The starting design was an antibody Fv modelled against the MerR-type helix-turn-helix domain of the Escherichia coli redox-sensitive transcriptional activator SoxR. Its heavy chain lay across the target's helices and adjoining loops, while its light chain reached the strands. All structures and outcomes described here were computed, with no binding measurements behind them.

Target sequence: LLTPGEVAKRSGVAVSALHFYESKGLITSIRNSGNQRRYKRDVLRYVAIIKIAQRIGIPLATIGEAFGV

Starting design: VH: EVQLLESGGGLVQPGGSLRLSCAASGFTVSKKNMSWVRQAPGKGLEWVSSIYVLFNEIYYADSVKGRFTISRDNSKNTLYLQMNSLRAEDTAVYYCARLPGYHNAAQAKLTVWGQGTTVTVSS VL: QAVLTQPASLSASPGASASLTCTLRSGINVDYEHIYWYQQKPGSPPQYLLRYQSDSSKQQGSGVPSRFSGSKDASANAGILLISGLQSEDEADYYCMIHLGGGIVFGGGTKLTVL

Computed backbone of the complex, before any changes:
């Protein structure tokens, strides 16, 4: 499992962006016994896709449709 | 208001084929992750196949790989399951469902099941 | 070995509690999984009840009474559906579900009888 800091560092996004993506249903976290977010490694693929789509100007609602949200 | 309605079930001989349809209303089927789940008489639920919006990824249960094909027709807002080389053990009620994707557990509250269509494979 | 194992049947009295288990195969850690629970009554499709990963990550289905709740027993590697204040309409089949390798796995189901 990865911490939010580890995902943010490897993906080049802020931790607040990860929380925001989760609130929009684009990614899922796991909570440990201390109520801290953790992520399975496959989240890196989804965050990379979201980051690229946003960089080229695709609206978040359109990104959500591509994820089946 | 959100509904799924399966059709196309029936009696077929072993080795035969059927195509099941699942007509959706209240949402666009091509914009949601969709699944087929079956239930043999007196038995539990068995996942059959899923189609994901992202990259149109498709997954099958091992028991049906190479025999069944999931697809959808956006112009008709309909999900399909093409079933070939049918066997007696494929006898079941087939449900289409909008189930949560593996990357987003929060979508579980959006789950929708159809009423099912019955497939009987018998000599 | 089955991926998810549920007892075939369970009986409990009206007003009591029932604890339905869903045991994951060795090699799948229950602490890392979101466990989905479905109820099915005879002649009807399944209905979503709830999802449980932890007390901080869970979701009740729409209209599902609060007497239905999820938990886990990590020592048994099992998800748990707790139904308190049992009513006659709770008599049904109950299935757990997880995601595995891009697909979905259901448990074999538990028939709950309310006597």
């Amino acid at each position: 499992l990865l911490t939010p800091g580890e995902v943010a560092k490897r993906s080049g996004v802020a931790v607040s962006a990860l929380h925001f993506y989760e609130s929009k249903g684009l990614i899922t976290s796991i909570r440990n016994s201390g109520n801290q977010r953790r992520y399975k490694r496959d989240v890196l693929r989804y965050v990379a896709i979201i980051k690229i789509a946003q960089r080229i100007g695709i609206p978040l609602a359109t990104i959500g449709e591509a994820f089946g949200v | 208001e959100v509904q799924l309605l399966e059709s196309g079930g029936g009696l077929v001989q072993p080795g035969g084929s059927l195509r099941l349809s699942c007509a959706a209303s209240g949402f666009t089927v091509s914009k949601k992750n969709m699944s087929w789940v079956r239930q043999a008489p007196g038995k539990g639920l068995e996942w059959v196949s899923s189609i994901y919006v992202l990259f149109n990824e498709i997954y099958y249960a091992d028991s049906v790989k190479g025999r069944f094909t999931i697809s959808r027709d956006n112009s008709k807002n309909t999900l399909y399951l093409q079933m070939n080389s049918l066997r007696a053990e494929d006898t079941a009620v087939y449900y289409c469902a909008r189930l949560p994707g593996y990357h987003n557990a929060a979508q579980a509250k959006l789950t929708v099941w159809g009423q099912g269509t019955t497939v009987t494979v018998s000599s | 070995q089955a991926v998810l194992t549920q007892p075939a049947s369970l009986s409990a009295s009206p007003g009591a509690s029932a604890s339905l288990t869903c045991t994951l195969r060795s090699g799948i850690n229950v602490d890392y999984e979101h466990i989905y629970w479905y109820q099915q009554k005879p002649g009807s499709p399944p209905q979503y009840l709830l999802r449980y990963q932890s007390d901080s990550s869970k979701q009740q289905g729409s209209g599902v009474p609060s007497r239905f709740s999820g938990s886990k027993d990590a020592s048994a590697n099992a998800g748990i559906l707790l139904i308190s204040g049992l009513q006659s309409e709770d008599e049904a089949d109950y299935y757990c579900m997880i995601h595995l390798g891009g697909g979905i796995v259901f448990g074999g189901g538990t028939k709950l009888t309310v006597l």

Heavy- and light-chain residues carry the prefixes H: and L:, target residues carry none, and numbering is sequential along each chain. In CDR-H2, H:Leu54 rested against Tyr46 and Phe67, while CDR-H3 formed backbone hydrogen bonds to Thr28. Salt bridges joined H:Lys31 to Glu65, H:Glu57 to Arg45 and L:Glu33 to Lys40.

The first mutant combined H:phenylalanine 55 to glycine, H:tyrosine 102 to glutamate and L:tyrosine 32 to aspartate. Predicted binding was improved, and it became the running best. In CDR-H3, H:Glu102 exchanged contact with Tyr46 for a salt bridge to Lys40, despite the nearby negative charge of Asp42, and H:His103 gained a hydrogen bond to Asp42. H:Gly55 gave up packing against Arg45 and Ile49, while L:Asp32 still met Leu1. The new polar pairings may have helped, but no substitution was tested alone.

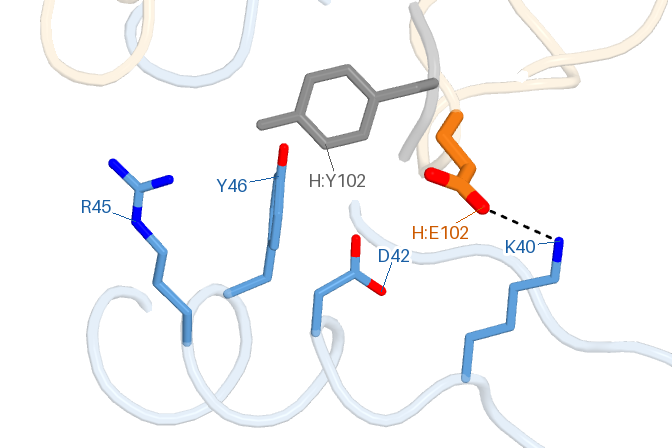
H:tyrosine 102 to glutamate, with the old side chain gray, the new one orange, and target residues Lys40, Asp42, Arg45 and Tyr46 blue. These views use one predicted model apiece and draw its polar contacts as dashes; a bond that most other predictions lack is treated as absent in the text.

With L:glutamine 53 to leucine in CDR-L2, the design ranked far worse. The glutamine had lain against Ile30 and hydrogen-bonded to the Arg31 backbone, a bond that leucine's side chain cannot make. The mutant could not be placed reliably on the target, so this explanation remained tentative.

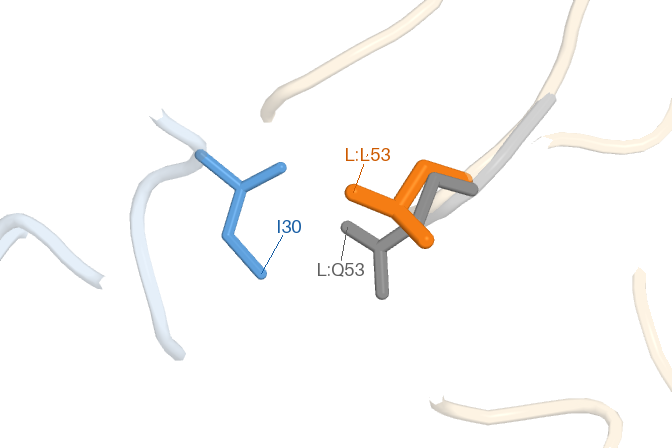
L:glutamine 53 to leucine beside Ile30, with the old binder overlaid on the new pose.

Substituting L:serine 56 to tyrosine left predicted binding essentially unchanged. A hydrogen bond to Asn35 gave way to packing against Arg31, Ser33 and Asn35 and a bond to the Ser33 backbone. The broader contact brought no evident advantage, and serine was retained.

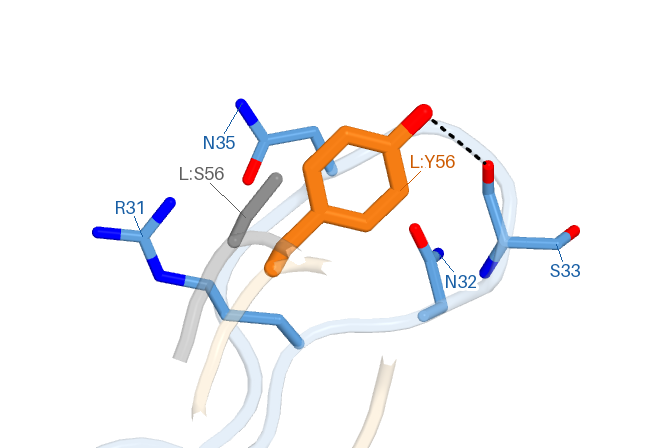
L:serine 56 to tyrosine with Arg31, Asn32, Ser33 and Asn35.

In CDR-L1, L:aspartate 32 to methionine reduced predicted binding. Both side chains touched Leu1, although H:His103 lost contact with Val43 in the mutant. A small acidic residue apparently suited this position better, for reasons the contacts left unclear.

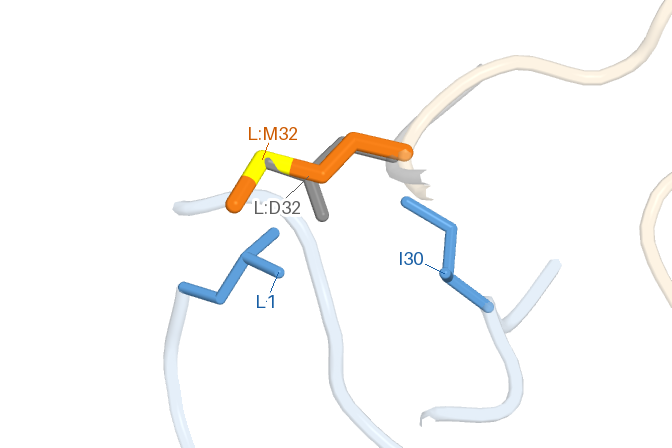
L:aspartate 32 to methionine with Leu1 and Ile30.

A mutant carrying H:asparagine 33 to leucine, H:leucine 54 to isoleucine and H:glutamine 107 to phenylalanine was far inferior by the score. H:Ile54 kept Ile49 and Phe67 but lost Arg45, Tyr46 and the backbone bond to Ala66, perhaps because it branches closer to the main chain. H:Phe107 added contacts with Lys24 and Gly25, while the H:Glu102 salt bridge disappeared. The cost could not be assigned to one substitution.

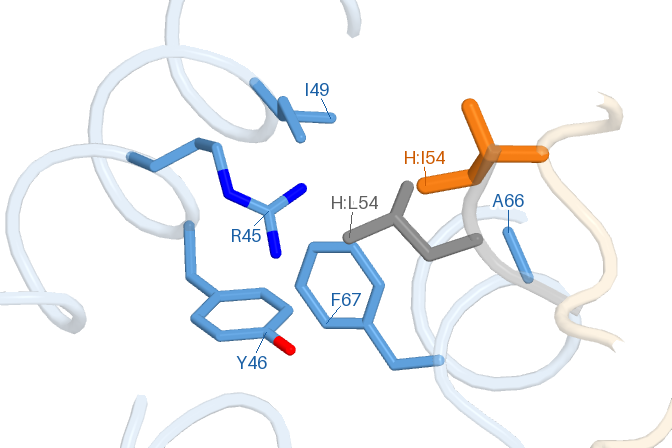
H:leucine 54 to isoleucine with Arg45, Tyr46, Ile49, Ala66 and Phe67.

When H:glutamate 102 to leucine accompanied H:histidine 103 to phenylalanine, the modelled interface deteriorated sharply. Phenylalanine preserved the packing against Asp42, Val43 and Tyr46, but the pair lost the Lys40 salt bridge and the Asp42 hydrogen bond. This charged patch seemed to need polar partners as well as a fitting shape.

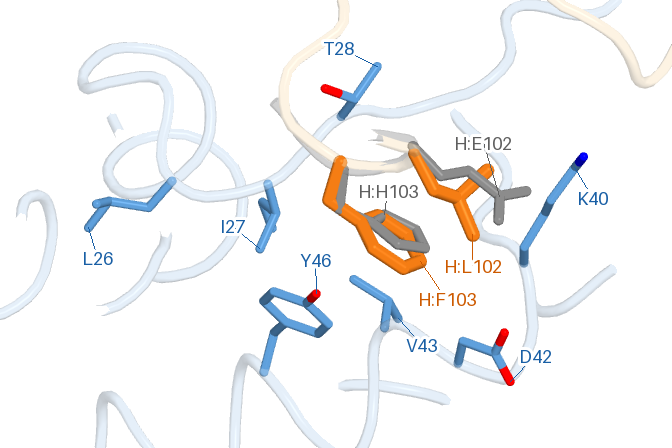
H:glutamate 102 to leucine and H:histidine 103 to phenylalanine with Thr28, Lys40, Asp42, Val43 and Tyr46.

The single substitution H:asparagine 33 to serine, in CDR-H1, made predicted binding much weaker. Asparagine had only grazed Phe67 and Gly68, and serine made no persistent contact. Nearby, H:Lys32 shifted its hydrogen bond from Val69 to Gly68, and H:Val53 and H:Leu54 lost some packing, suggesting that the asparagine helped position its neighbours.

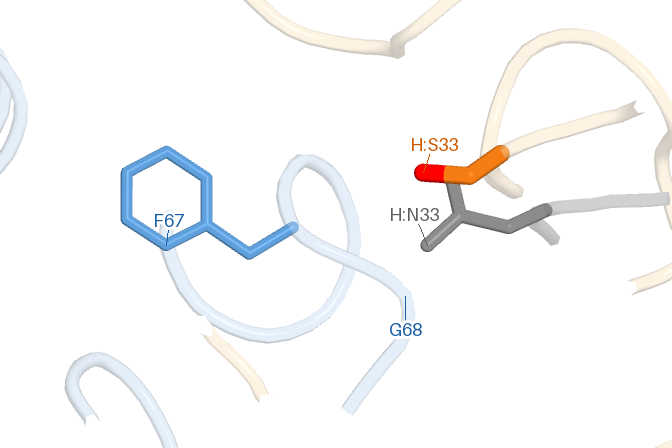
H:asparagine 33 to serine with Phe67 and Gly68.

Together, H:leucine 54 to aspartate, H:histidine 103 to tyrosine and L:histidine 34 to tyrosine ranked far worse than the running best. No dependable binding pose emerged, so new contacts could not be interpreted. Placing a charge where leucine had met Tyr46, Ile49 and Phe67 was one plausible cause, alongside the replacement of two hydrogen-bonding histidines.

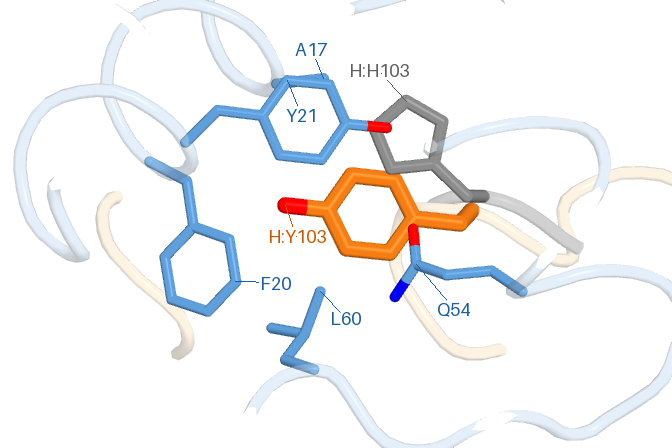
H:histidine 103 to tyrosine with Ala17, Phe20, Tyr21, Gln54 and Leu60, the old binder overlaid on the new pose.

Another mutant joined H:valine 53 to tyrosine, H:glutamate 102 to proline and L:histidine 34 to tyrosine, and predicted binding was greatly reduced. H:Tyr53 kept Ala66 but lost Gly68, proline removed the salt bridge to Lys40, and H:Leu54 no longer met Arg45 or Tyr46. L:Tyr34 preserved the histidine's contacts and added Ile30, although that did not establish that it was harmless.

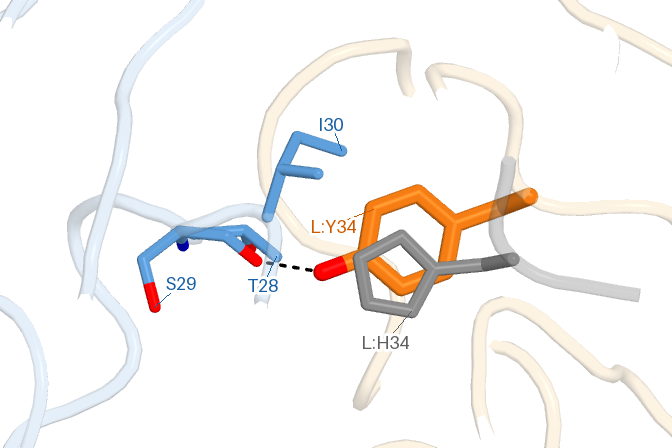
L:histidine 34 to tyrosine with Thr28, Ser29 and Ile30.

Pairing H:leucine 110 to lysine in CDR-H3 with L:glycine 102 to serine in CDR-L3 gave a mutant that was superior by the score and became the running best. Neither position contacted the target consistently, before or after. An indirect effect on loop conformation was possible, but the contacts offered no explanation.

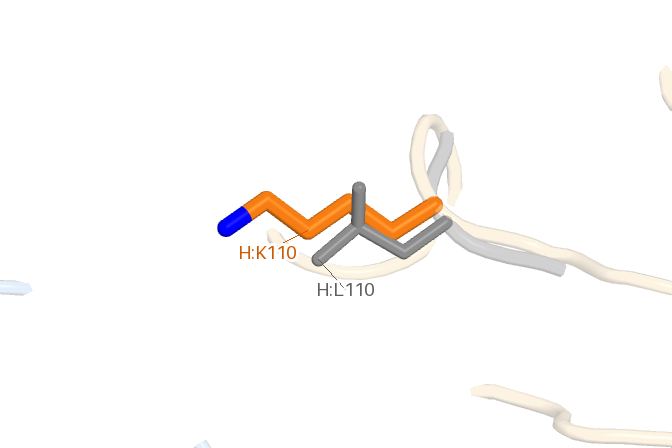
H:leucine 110 to lysine, with no target residue close enough to be drawn.

After H:leucine 99 to phenylalanine, at the base of CDR-H3, the modelled interface improved slightly, and the substitution was carried forward. Neither residue made lasting contact with the target, so any benefit presumably arose within the antibody.

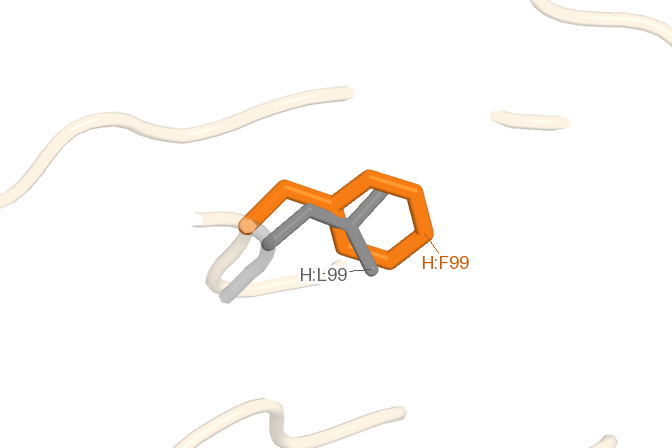
H:leucine 99 to phenylalanine, with no target residue near enough to appear.

Changing H:valine 53 to arginine made predicted binding much weaker. Arginine still lay against Ala66 and Gly68, but H:Glu102 lost its bridge to Lys40 and H:His103 its bond to Asp42, both finding other partners. The long, charged side chain may have shifted how the heavy chain sat.

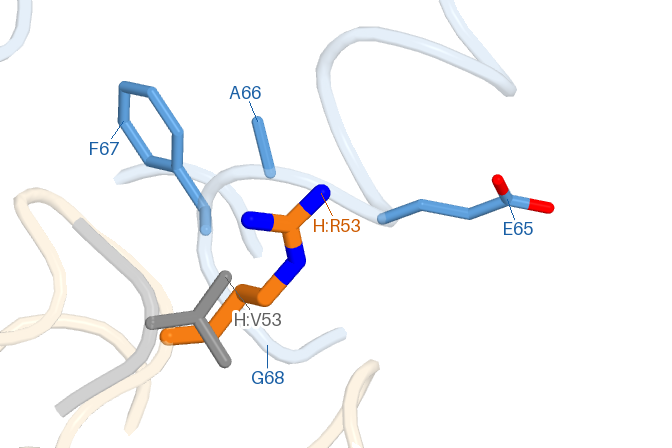
H:valine 53 to arginine with Glu65, Ala66, Phe67 and Gly68.

The combination of H:glutamate 102 to isoleucine, H:histidine 103 to phenylalanine and L:serine 56 to tyrosine ranked far worse. Both new rings packed against the target, but CDR-H3 again lacked its polar links to Lys40 and Asp42. Because L:Tyr56 had earlier been neutral alone, the heavy-chain pair was the likelier cause.

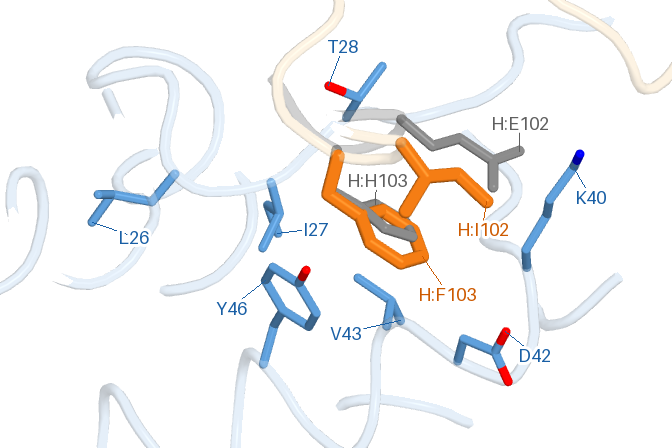
H:glutamate 102 to isoleucine and H:histidine 103 to phenylalanine with Thr28, Lys40, Asp42, Val43 and Tyr46.

With H:leucine 54 to glutamate, the modelled interface deteriorated markedly. Glutamate formed a salt bridge with Arg45 and kept the leucine's other contacts, while H:Glu102 lost its bridge to Lys40. Burying a carboxylate among Tyr46, Ile49 and Phe67 probably cost more than the new ion pair returned.

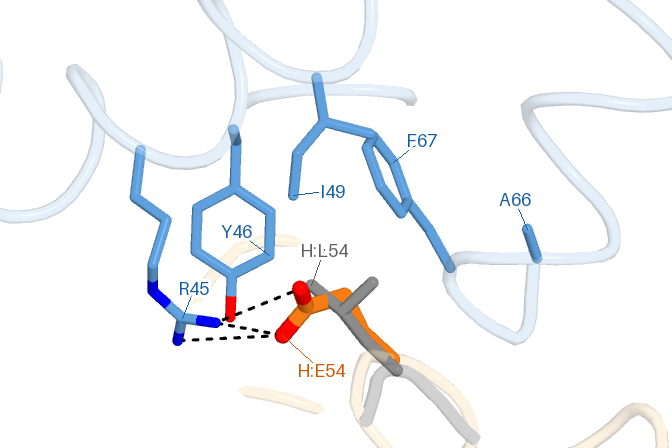
H:leucine 54 to glutamate with Arg45, Tyr46, Ile49, Ala66 and Phe67.

The mutant bearing H:glutamate 57 to tyrosine and H:histidine 103 to tryptophan was far inferior by the score. Tyrosine forfeited the Arg45 salt bridge, and tryptophan exchanged Asp42 and Val43 for Phe67, while H:Leu54 lost much of its packing. Additional CDR-H3 hydrogen bonds to Thr28 and Phe67 evidently did not compensate.

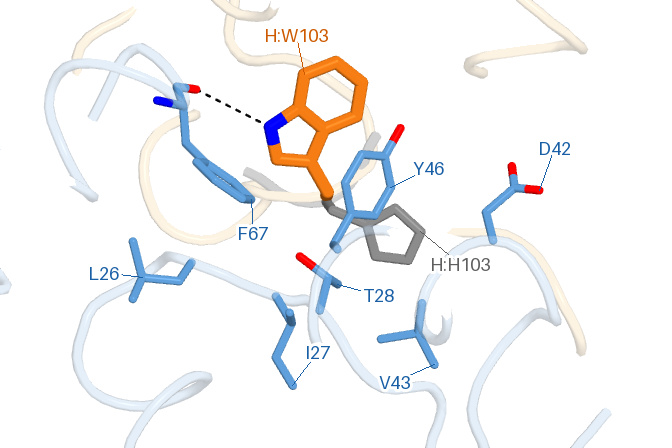
H:histidine 103 to tryptophan with Thr28, Asp42, Val43, Tyr46 and Phe67.

Introducing H:lysine 31 to asparagine, L:aspartate 32 to tyrosine and L:serine 57 to leucine reduced predicted binding. Both larger light-chain residues gained contact with Ile30, but the salt bridge to Glu65 vanished and H:His103 lost Asp42. The polar losses may have outweighed the added packing.

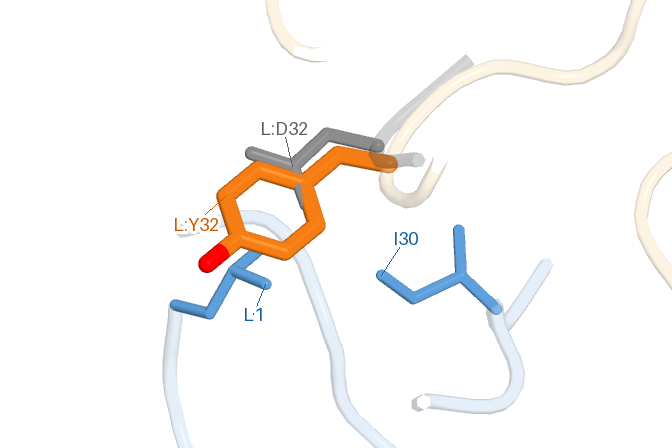
L:aspartate 32 to tyrosine with Leu1 and Ile30.

A mutant with L:histidine 34 to tyrosine and L:serine 57 to asparagine ranked far worse. L:Tyr34 again added Ile30, and L:Asn57 bonded to the Ser29 backbone, but H:Ala105 lost both its hydrogen bond and its packing with Thr28. The larger ring may have crowded CDR-H3, although its effect was never isolated.

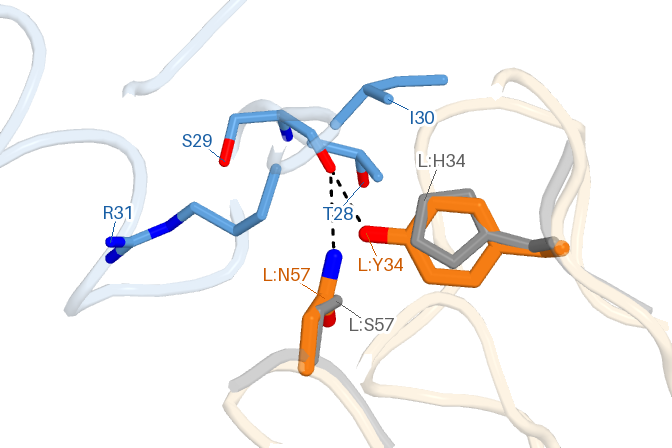
L:histidine 34 to tyrosine and L:serine 57 to asparagine with Thr28, Ser29, Ile30 and Arg31.

The best design overall therefore carried H:Gly55, H:Phe99, H:Glu102, H:Lys110, L:Asp32 and L:Ser102. It ranked far better than the starting design, and its interface was predicted with confidence.

Final design: VH: EVQLLESGGGLVQPGGSLRLSCAASGFTVSKKNMSWVRQAPGKGLEWVSSIYVLGNEIYYADSVKGRFTISRDNSKNTLYLQMNSLRAEDTAVYYCARFPGEHNAAQAKKTVWGQGTTVTVSS VL: QAVLTQPASLSASPGASASLTCTLRSGINVDDEHIYWYQQKPGSPPQYLLRYQSDSSKQQGSGVPSRFSGSKDASANAGILLISGLQSEDEADYYCMIHLGSGIVFGGGTKLTVL

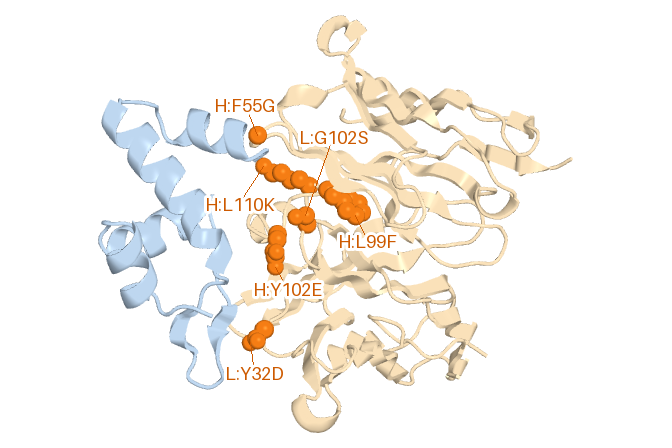
The final complex, with the target pale blue, the binder pale orange and side chains that differ from the start as orange spheres.

Against this target, the predictions favored a compact hydrophobic contact surrounded by matched polar partners. Leucine suited H:54, against Tyr46, Ile49 and Phe67, with a small valine at H:53 beside Ala66 and Gly68. CDR-H3 fared best with an acid at H:102 for Lys40, histidine at H:103 for Asp42, and intact backbone bonds to Thr28. Single substitutions supported keeping the amides H:Asn33 and L:Gln53 and the acid L:Asp32. Support for L:His34 and for the salt bridges from H:Lys31 and H:Glu57 came only from combined changes.

The predictions disfavored charge at H:54, bulk at H:53, nonpolar pairs at H:102 and H:103, and extra packing gained at the expense of established polar bonds. They also favored H:Lys110 with L:Ser102 and, slightly, H:Phe99, so loop positions outside direct contact with the target merited attention too.